# Mutating a nanobody against a nucleotidyl transferase domain protein

Our target was the polymerase nucleotidyl transferase domain-containing protein.

Target sequence: MPVRSLNSSVLKWPDKEAAVLSLLEWTKEIVKNRDDIVKVGYFGSYARGDWGVGSDLDIIVIVKKSEIPFDKRSAEWDTEGISVPVDLLVYTEEEYENMKTSNSGFCRAIEKEVEWIYPY

Starting nanobody, numbered sequentially like the target: DVQLQESGGGLVQAGGSLRLSCAASGSLSSYVFKGWWRQAPGKEREFVARISRSGSTLLADSVKGRFTISIDSAENTLALQMNRLKPEDTAVYYCFAIGANDYWGQGTQVTVSS

Predicted starting complex, target first:
Amino acid sequence: MPVRSLNSSVLKWPDKEAAVLSLLEWTKEIVKNRDDIVKVGYFGSYARGDWGVGSDLDIIVIVKKSEIPFDKRSAEWDTEGISVPVDLLVYTEEEYENMKTSNSGFCRAIEKEVEWIYPY
Amino acid sequence: DVQLQESGGGLVQAGGSLRLSCAASGSLSSYVFKGWWRQAPGKEREFVARISRSGSTLLADSVKGRFTISIDSAENTLALQMNRLKPEDTAVYYCFAIGANDYWGQGTQVTVSS
């Protein structure tokens, strides 16, 4: 049987999946131009499946290093390609590992529901 | 390349059940999404169900409560359990795997008679 290879954009997807797939395509584009992306994932209502009208897509990105303070990082990222409003968190690898080893309540909540889409 | 091969389709009376399987030549765990879509003659492709790398599932509203998607990691197969089938479920069903590259199989016919 011949193998079929198709771009995911040829399928009509439900709104939730379309939003997540736009994140995957956005991820493919950003990793073409940078080598400092460690992980990309989504969490919150989209990951839990309790998405409602007007829900933002909660995104977490792990980078190797950053000179930008945590609370200013999201403004440096262009998320225009993502088809829904976005809440973006950007951690360095060291910051995220420290949160995991310190058993942060926030990190536990993220780890409980996060769907990592990168690395592939 | 991953190769995807569907099986388990056939003719069934309304109210009946079928279980579709999708065998993969490469590890399904490496794909972000795996699932099923379908296409009836003269109609657009319709999303049916998907399961994520972490095991989270999503089903189309038209099949929710009737269909179940699962992965058997030991056999590296994706399954779609279809219960309480309706004539409207008649279509060719394709499995897919989405990741760095996207693949889908050749399809298996499901026909539901009244």
């Amino acid at each position: 049987m011949p193998v079929r290879s198709l771009n995911s954009s040829v399928l009509k997807w439900p709104d939730k999946e379309a939003a997540v797939l736009s994140l995957l395509e956005w991820t493919k584009e950003i990793v073409k131009n940078r080598d400092d992306i460690v992980k990309v994932g989504y969490f919150g209502s989209y990951a839990r499946g309790d998405w409602g009208v007007g829900s933002d897509l909660d995104i977490i990105v792990i980078v190797k290093k950053s000179e930008i303070p945590f609370d200013k990082r999201s403004a440096e990222w262009d998320t225009e390609g993502i088809s829904v409003p976005v809440d973006l968190l950007v951690y360095t690898e060291e910051e995220y590992e420290n949160m995991k080893t310190s058993n942060s309540g926030f990190c536990r909540a993220i780890e409980k529901e996060v769907e990592w889409i990168y690395p592939y | 390349d991953v190769q995807l091969q569907e099986s388990g389709g056939g003719l069934v009376q309304a109210g009946g059940s079928l279980r579709l399987s999708c065998a993969a030549s490469g590890s399904l765990s490496s794909y972000v999404f795996k699932g099923w879509w379908r296409q009836a003659p003269g109609k657009e492709r319709e999303f049916v169900a998907r399961i994520s790398r972490s095991g989270s599932t999503l089903l189309a509203d038209s099949v929710k409560g009737r269909f179940t998607i699962s992965i058997d990691s030991a056999e590296n197969t994706l399954a779609l359990q279809m219960n309480r089938l309706k004539p409207e479920d008649t279509a060719v069903y394709y499995c897919f795997a989405i990741g760095a590259n996207d693949y889908w199989g050749q399809g298996t016919q499901v026909t539901v008679s009244s």

Every structure and outcome here was predicted by a model, and none has been tested experimentally.

## Step 1: Y31->L and S52->N

We began with Y31->L in the binder's CDR1 and S52->N in CDR2, and predicted binding was weaker. Neither this variant nor the starting design could be placed reliably on the target, so no contacts explained the difference. The start remained the incumbent, our best design so far.

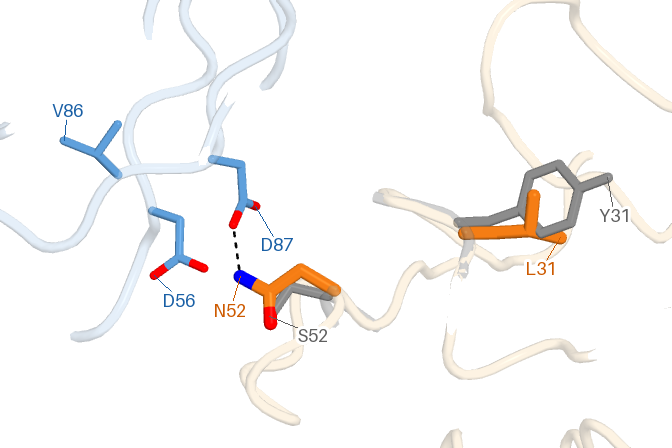
Y31->L and S52->N near target D56, V86 and D87, with the old binder laid onto the new pose; old side chains are gray, new ones orange and target residues blue. Each close-up shows one of several predicted models, with close polar atoms joined by dashes; a bond that most other predictions lack is treated as absent in the text.

## Step 2: R50->H and G99->V

Pairing R50->H in CDR2 with G99->V in CDR3 was disfavored by the calculation. A long cation was shortened and a flexible glycine gained a branch, but with the pose still uncertain, we could blame neither.

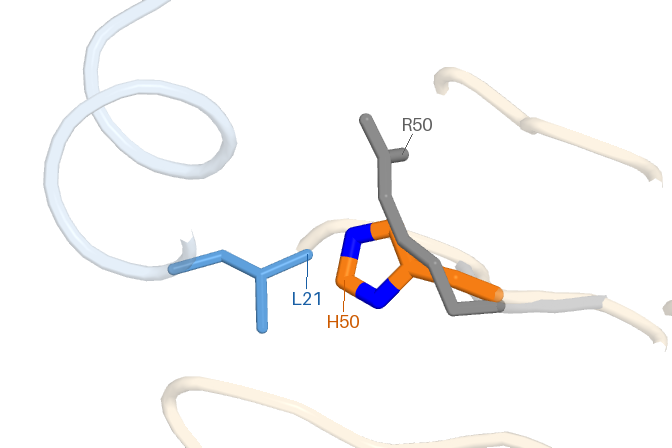
R50->H near target L21, with the old binder laid onto the new pose.

## Step 3: R50->Y

R50->Y, on its own, gave a poorer predicted binder. Both replacements had removed the arginine's full positive charge, hinting that it mattered, though we had no dependable contacts to check.

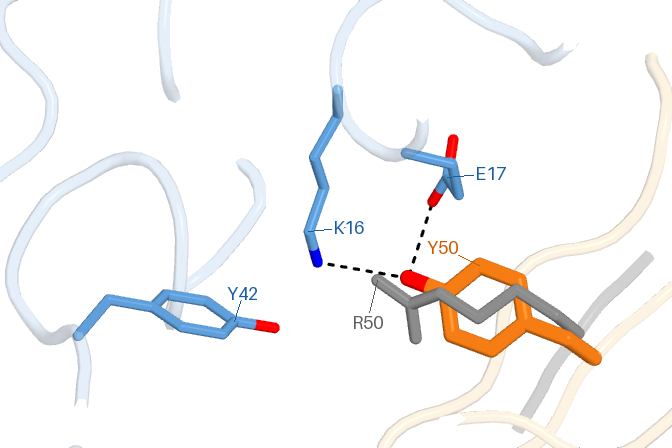
R50->Y with target K16, E17 and Y42.

## Step 4: F96->P

F96->P, at the base of CDR3, was predicted to impair binding. Proline removes both an aromatic ring and a backbone hydrogen-bond donor. Either loss might have mattered, but the pose remained unresolved.

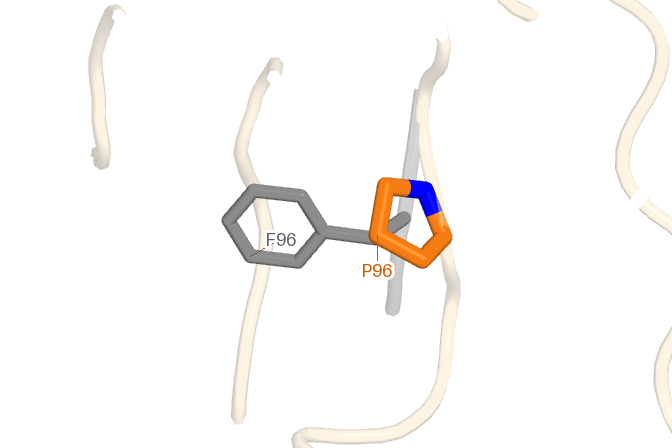
F96->P, with the old binder laid onto the new pose and no target residue close enough to draw.

## Step 5: I98->V and D102->G

With I98->V and D102->G together in CDR3, predicted binding weakened. The pair trimmed a hydrophobic side chain and removed a charge, again without yielding a credible pose. We still held the starting design.

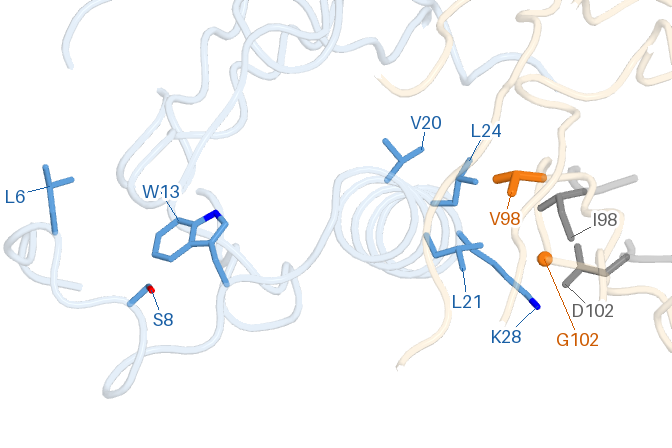
I98->V and D102->G with target L6, S8, W13, L21 and K28.

## Step 6: S54->N

The CDR2 mutation S54->N was predicted to improve binding. Where serine had given no settled pose, asparagine lay against the target's strand residue E115 and hydrogen-bonded to it. Its longer side chain and amide group plausibly helped anchor the loop. This became the incumbent, and we now had an interface to read.

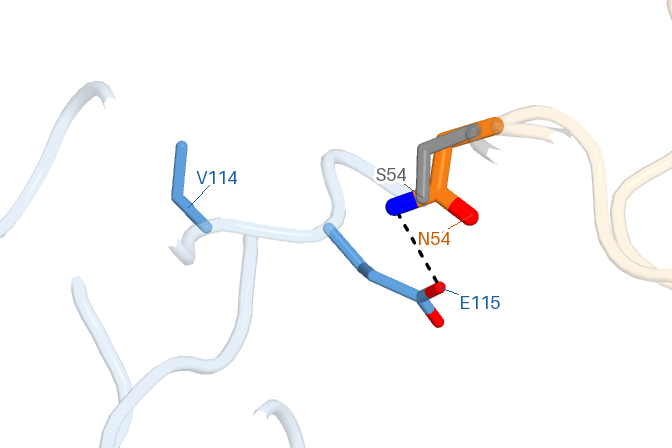
S54->N with target V114 and E115.

## Step 7: V32->F

V32->F in CDR1 left predicted binding about the same. Valine had rested against target L24 and I117; phenylalanine kept I117 and exchanged L24 for V20. Meanwhile, the binder's S52 lost its hydrogen bond to target E115, and N54 stopped packing there. This hydrophobic patch apparently accepted a ring, perhaps at some cost to CDR2. We kept valine.

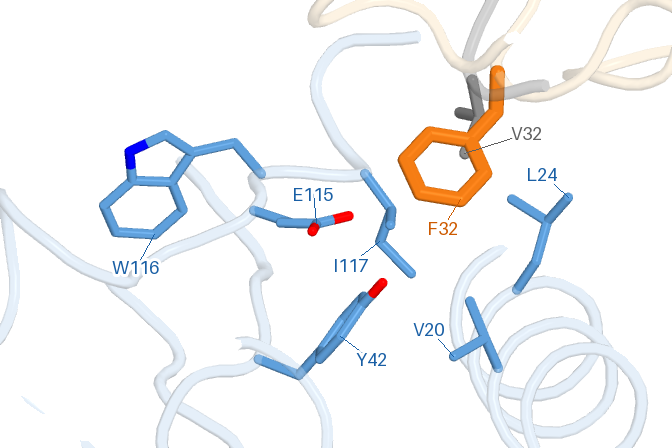
V32->F with target V20, L24, E115 and I117.

## Step 8: A100->V

The calculation was essentially indifferent to A100->V in CDR3. Both residues touched target Y120 and hydrogen-bonded to target K28 through their backbone, which needs no particular side chain. Elsewhere, binder D102 lost its salt bridge to target K28, and binder W104 left target R4. The extra bulk brought no net benefit, so alanine stayed.

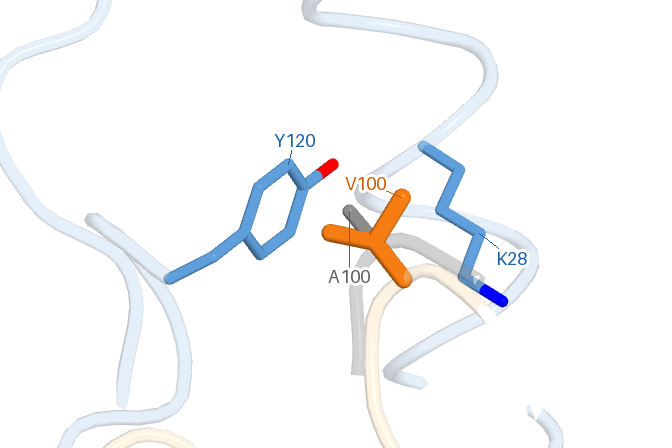
A100->V with target K28 and Y120.

## Step 9: G99->V

Next door, G99->V made a far poorer predicted binder. The glycine's backbone had hydrogen-bonded to target K28, and with valine the whole pose became unreliable. A branched side chain may have crowded the site or prevented a bend that glycine allows.

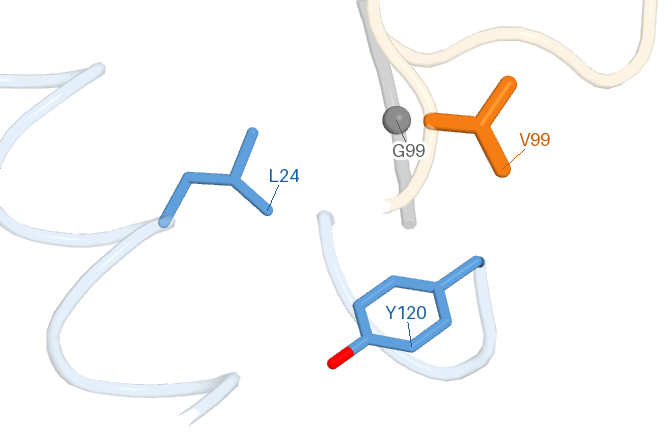
G99->V near target L24 and Y120, with the variant laid onto the earlier pose.

## Step 10: S52->N

S52->N, this time alone, was strongly disfavored by the calculation. Serine had hydrogen-bonded to target E115, whereas asparagine left no trustworthy pose. Notice that this same substitution had been favored at binder position 54. Position 52 seemingly needed the compact hydroxyl to reach the glutamate without crowding it.

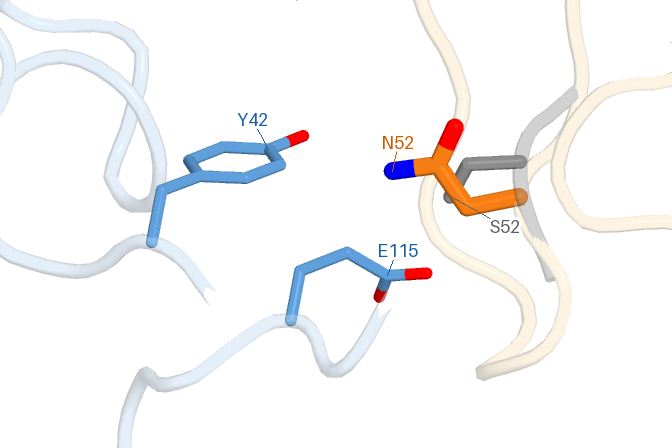
S52->N with target Y42 and E115.

## Step 11: G99->Y

Predicted binding was much weaker with G99->Y. As with valine, a defined pose was lost, and with it the evidence for the backbone bond to target K28. Similar results from such different shapes suggested little tolerance for a side chain here.

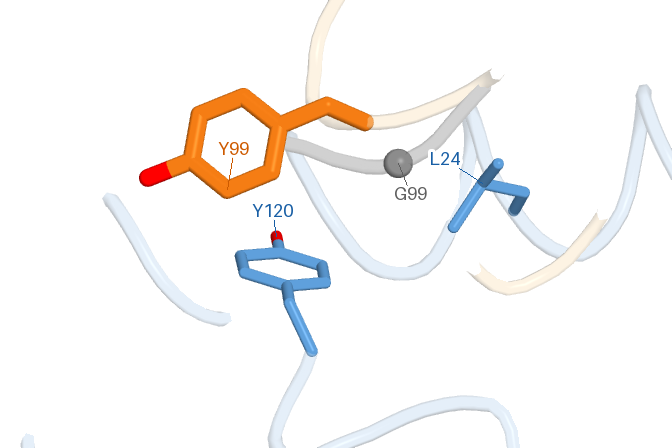
G99->Y near target L24 and Y120, with the variant laid onto the earlier pose.

## Step 12: V32->A and I98->L

Together, V32->A and I98->L were predicted to impair binding. In the incumbent, V32 met target L24 and I117, while I98 nestled against target L6, W13 and L21. The variant had no reliable placement. Shrinking one side chain and reshaping the other may have loosened the hydrophobic fit, but we could not separate their effects.

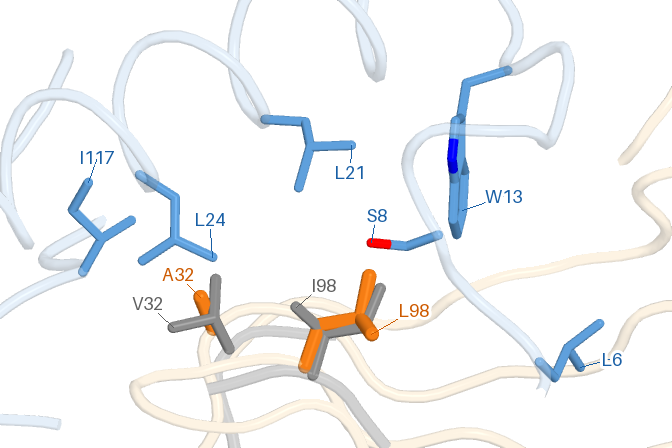
V32->A and I98->L with target L6, W13, L21, L24 and I117.

## Step 13: V32->Y and F96->Y

The calculation strongly disfavored V32->Y combined with F96->Y. Binder F96 had leaned on target W13, and V32 on target L24 and I117; afterward, the pose was uncertain. Each mutation brought a hydroxyl to a nonpolar contact, where burial without a partner can be costly. Either could have been responsible.

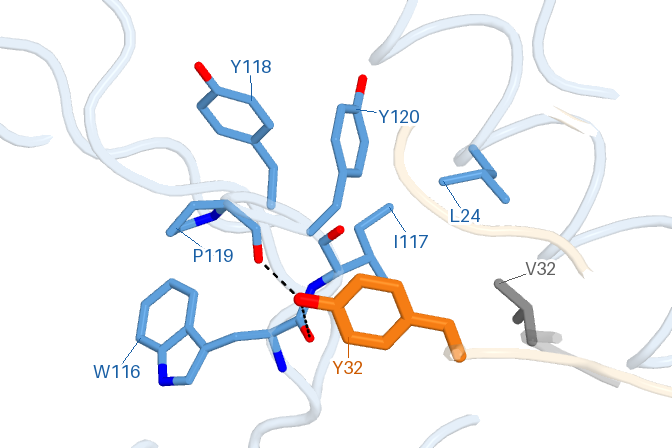
V32->Y with target L24, W116, I117 and Y120.

## Step 14: V32->M and I98->W

V32->M with I98->W also produced a much poorer predicted binder. The packing of V32 and I98 gave way to an unresolved complex. Since position 32 had tolerated phenylalanine, we might suspect that tryptophan overfilled the space by target L6, W13 and L21, but it was never tested alone.

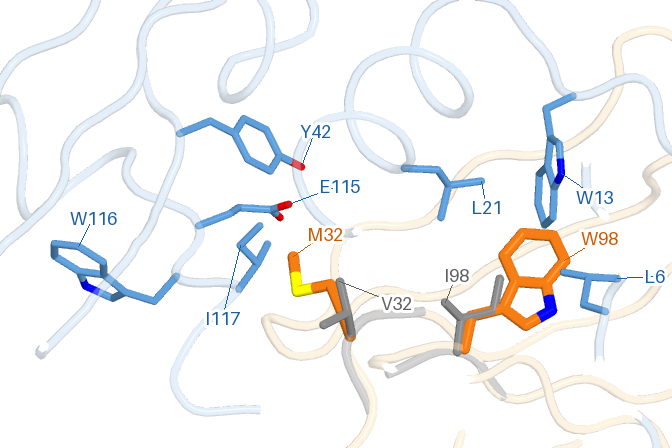
V32->M and I98->W near target L6, W13, L21 and I117, with the variant laid onto the earlier pose.

## Step 15: S56->R and A100->E

With S56->R in CDR2 and A100->E in CDR3, predicted binding was much stronger. Serine had simply hydrogen-bonded to target E115. Arginine formed a salt bridge with it, packed against target A47, and hydrogen-bonded to the backbone of target A47, K112 and E113. Its long, positive side chain seemed well suited to this cluster of oxygen atoms. Binder N54 also gained hydrogen bonds, to the backbone of target V114 and through its own backbone to E115.

At the other site, binder E100 kept alanine's contacts with target K28 and Y120. Binder D102 lost its salt bridge to K28 but escaped the like charge of target E25, and binder W104 left target R4. The new contacts pointed toward arginine, although no step isolated it. Both mutations entered the incumbent.

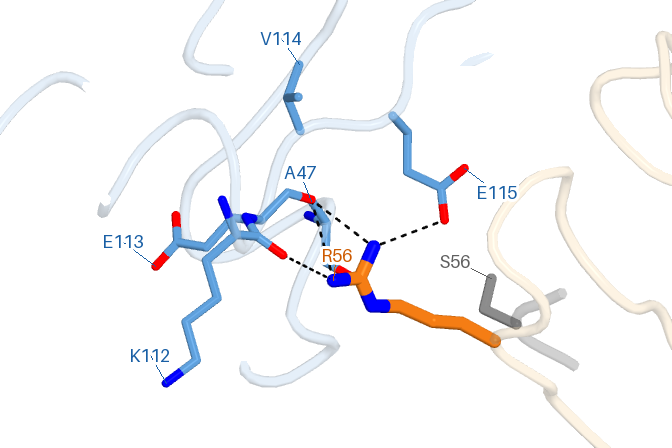
S56->R with target A47, K112, E113, V114 and E115.

## Step 16: G99->S

G99->S weakened predicted binding, though less severely than valine or tyrosine had in the previous incumbent. Serine preserved the backbone hydrogen bond to target K28, so the contacts did not explain the decline. Taken together, these substitutions suggested a need for glycine's small size or backbone freedom.

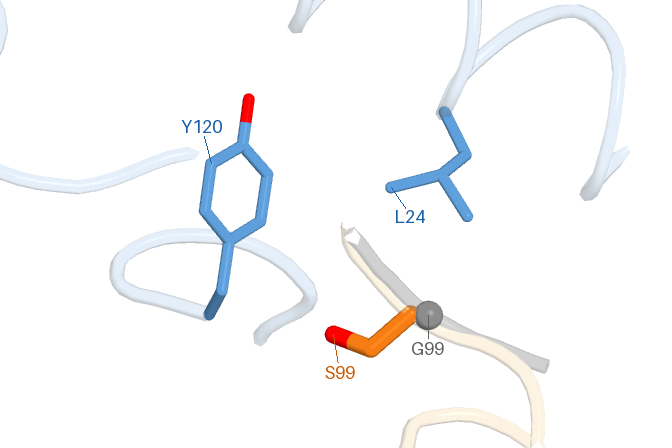
G99->S with target L24 and Y120.

## Step 17: N54->F

N54->F was predicted to impair binding greatly. Asparagine had hydrogen-bonded with target V114 and E115 and packed on the latter; phenylalanine gave no dependable pose. A bulky ring that cannot donate a side-chain hydrogen bond was probably a poor match for this polar spot.

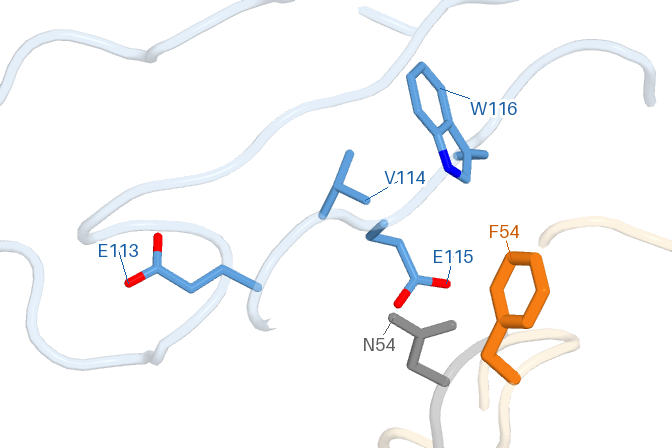
N54->F with target E113, V114, E115 and W116.

## Step 18: Y103->N

Y103->N in CDR3 gave a better predicted binder. Neither residue made a persistent contact with the target, so any effect was presumably indirect, perhaps through the shape of the loop. This variant became the incumbent.

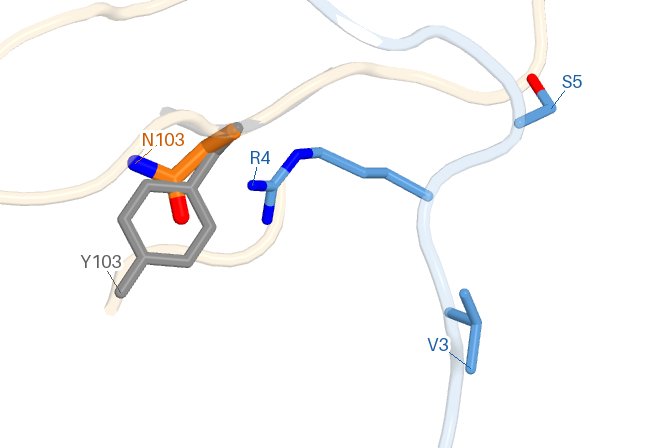
Y103->N with target V3, R4 and S5.

## The resulting design

The best design overall carried S54->N, S56->R, A100->E and Y103->N. Its predicted binding was far stronger than the start's, and its interface was modelled with confidence.

Final sequence: DVQLQESGGGLVQAGGSLRLSCAASGSLSSYVFKGWWRQAPGKEREFVARISRNGRTLLADSVKGRFTISIDSAENTLALQMNRLKPEDTAVYYCFAIGENDNWGQGTQVTVSS

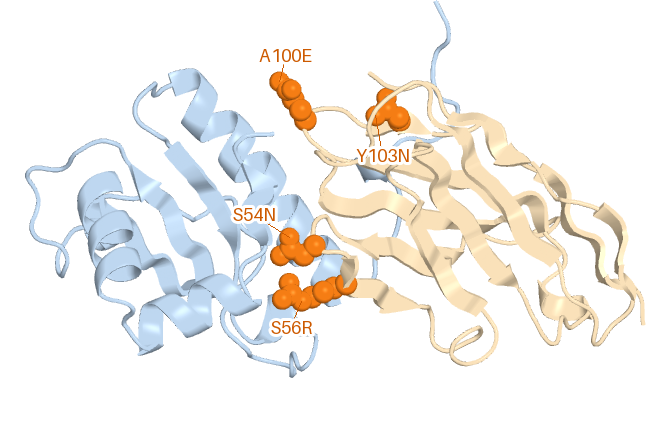
The whole final complex, with the target pale blue, the binder pale orange and side chains that differ from the start as orange spheres.

## What this target wanted from a binder

The predictions favored, first, a polar CDR2 gathered around target E115: a small hydroxyl at binder position 52, an amide at 54 and, alongside E100, an arginine at 56. Binder R53 added hydrogen bonds to the backbone of target W116 and P119, while binder R50 formed a salt bridge with target E17, despite the nearby positive charge of target K16.

Second, they favored a broad hydrophobic face. Target W13 was met by binder W37, F47, F96 and I98, and target L6 and L11 by framework residues including R45 and W104. Binder F33 covered target E17, V20 and L21, and binder V32 touched target L24 and I117. Many of these binder positions were never varied, so their roles rested on the modelled structure alone.

Third, they favored glycine at binder position 99, whose backbone joined that of position 100 in holding target K28. Position 100 appeared permissive, and position 103 did better with asparagine than tyrosine.

What the predictions advised against was a side chain at binder position 99, asparagine at 52, phenylalanine at 54, proline at 96 and tyrosine at 50. Every variant that replaced I98 was also disfavored, though always with a second mutation, which made keeping that isoleucine the cautious choice.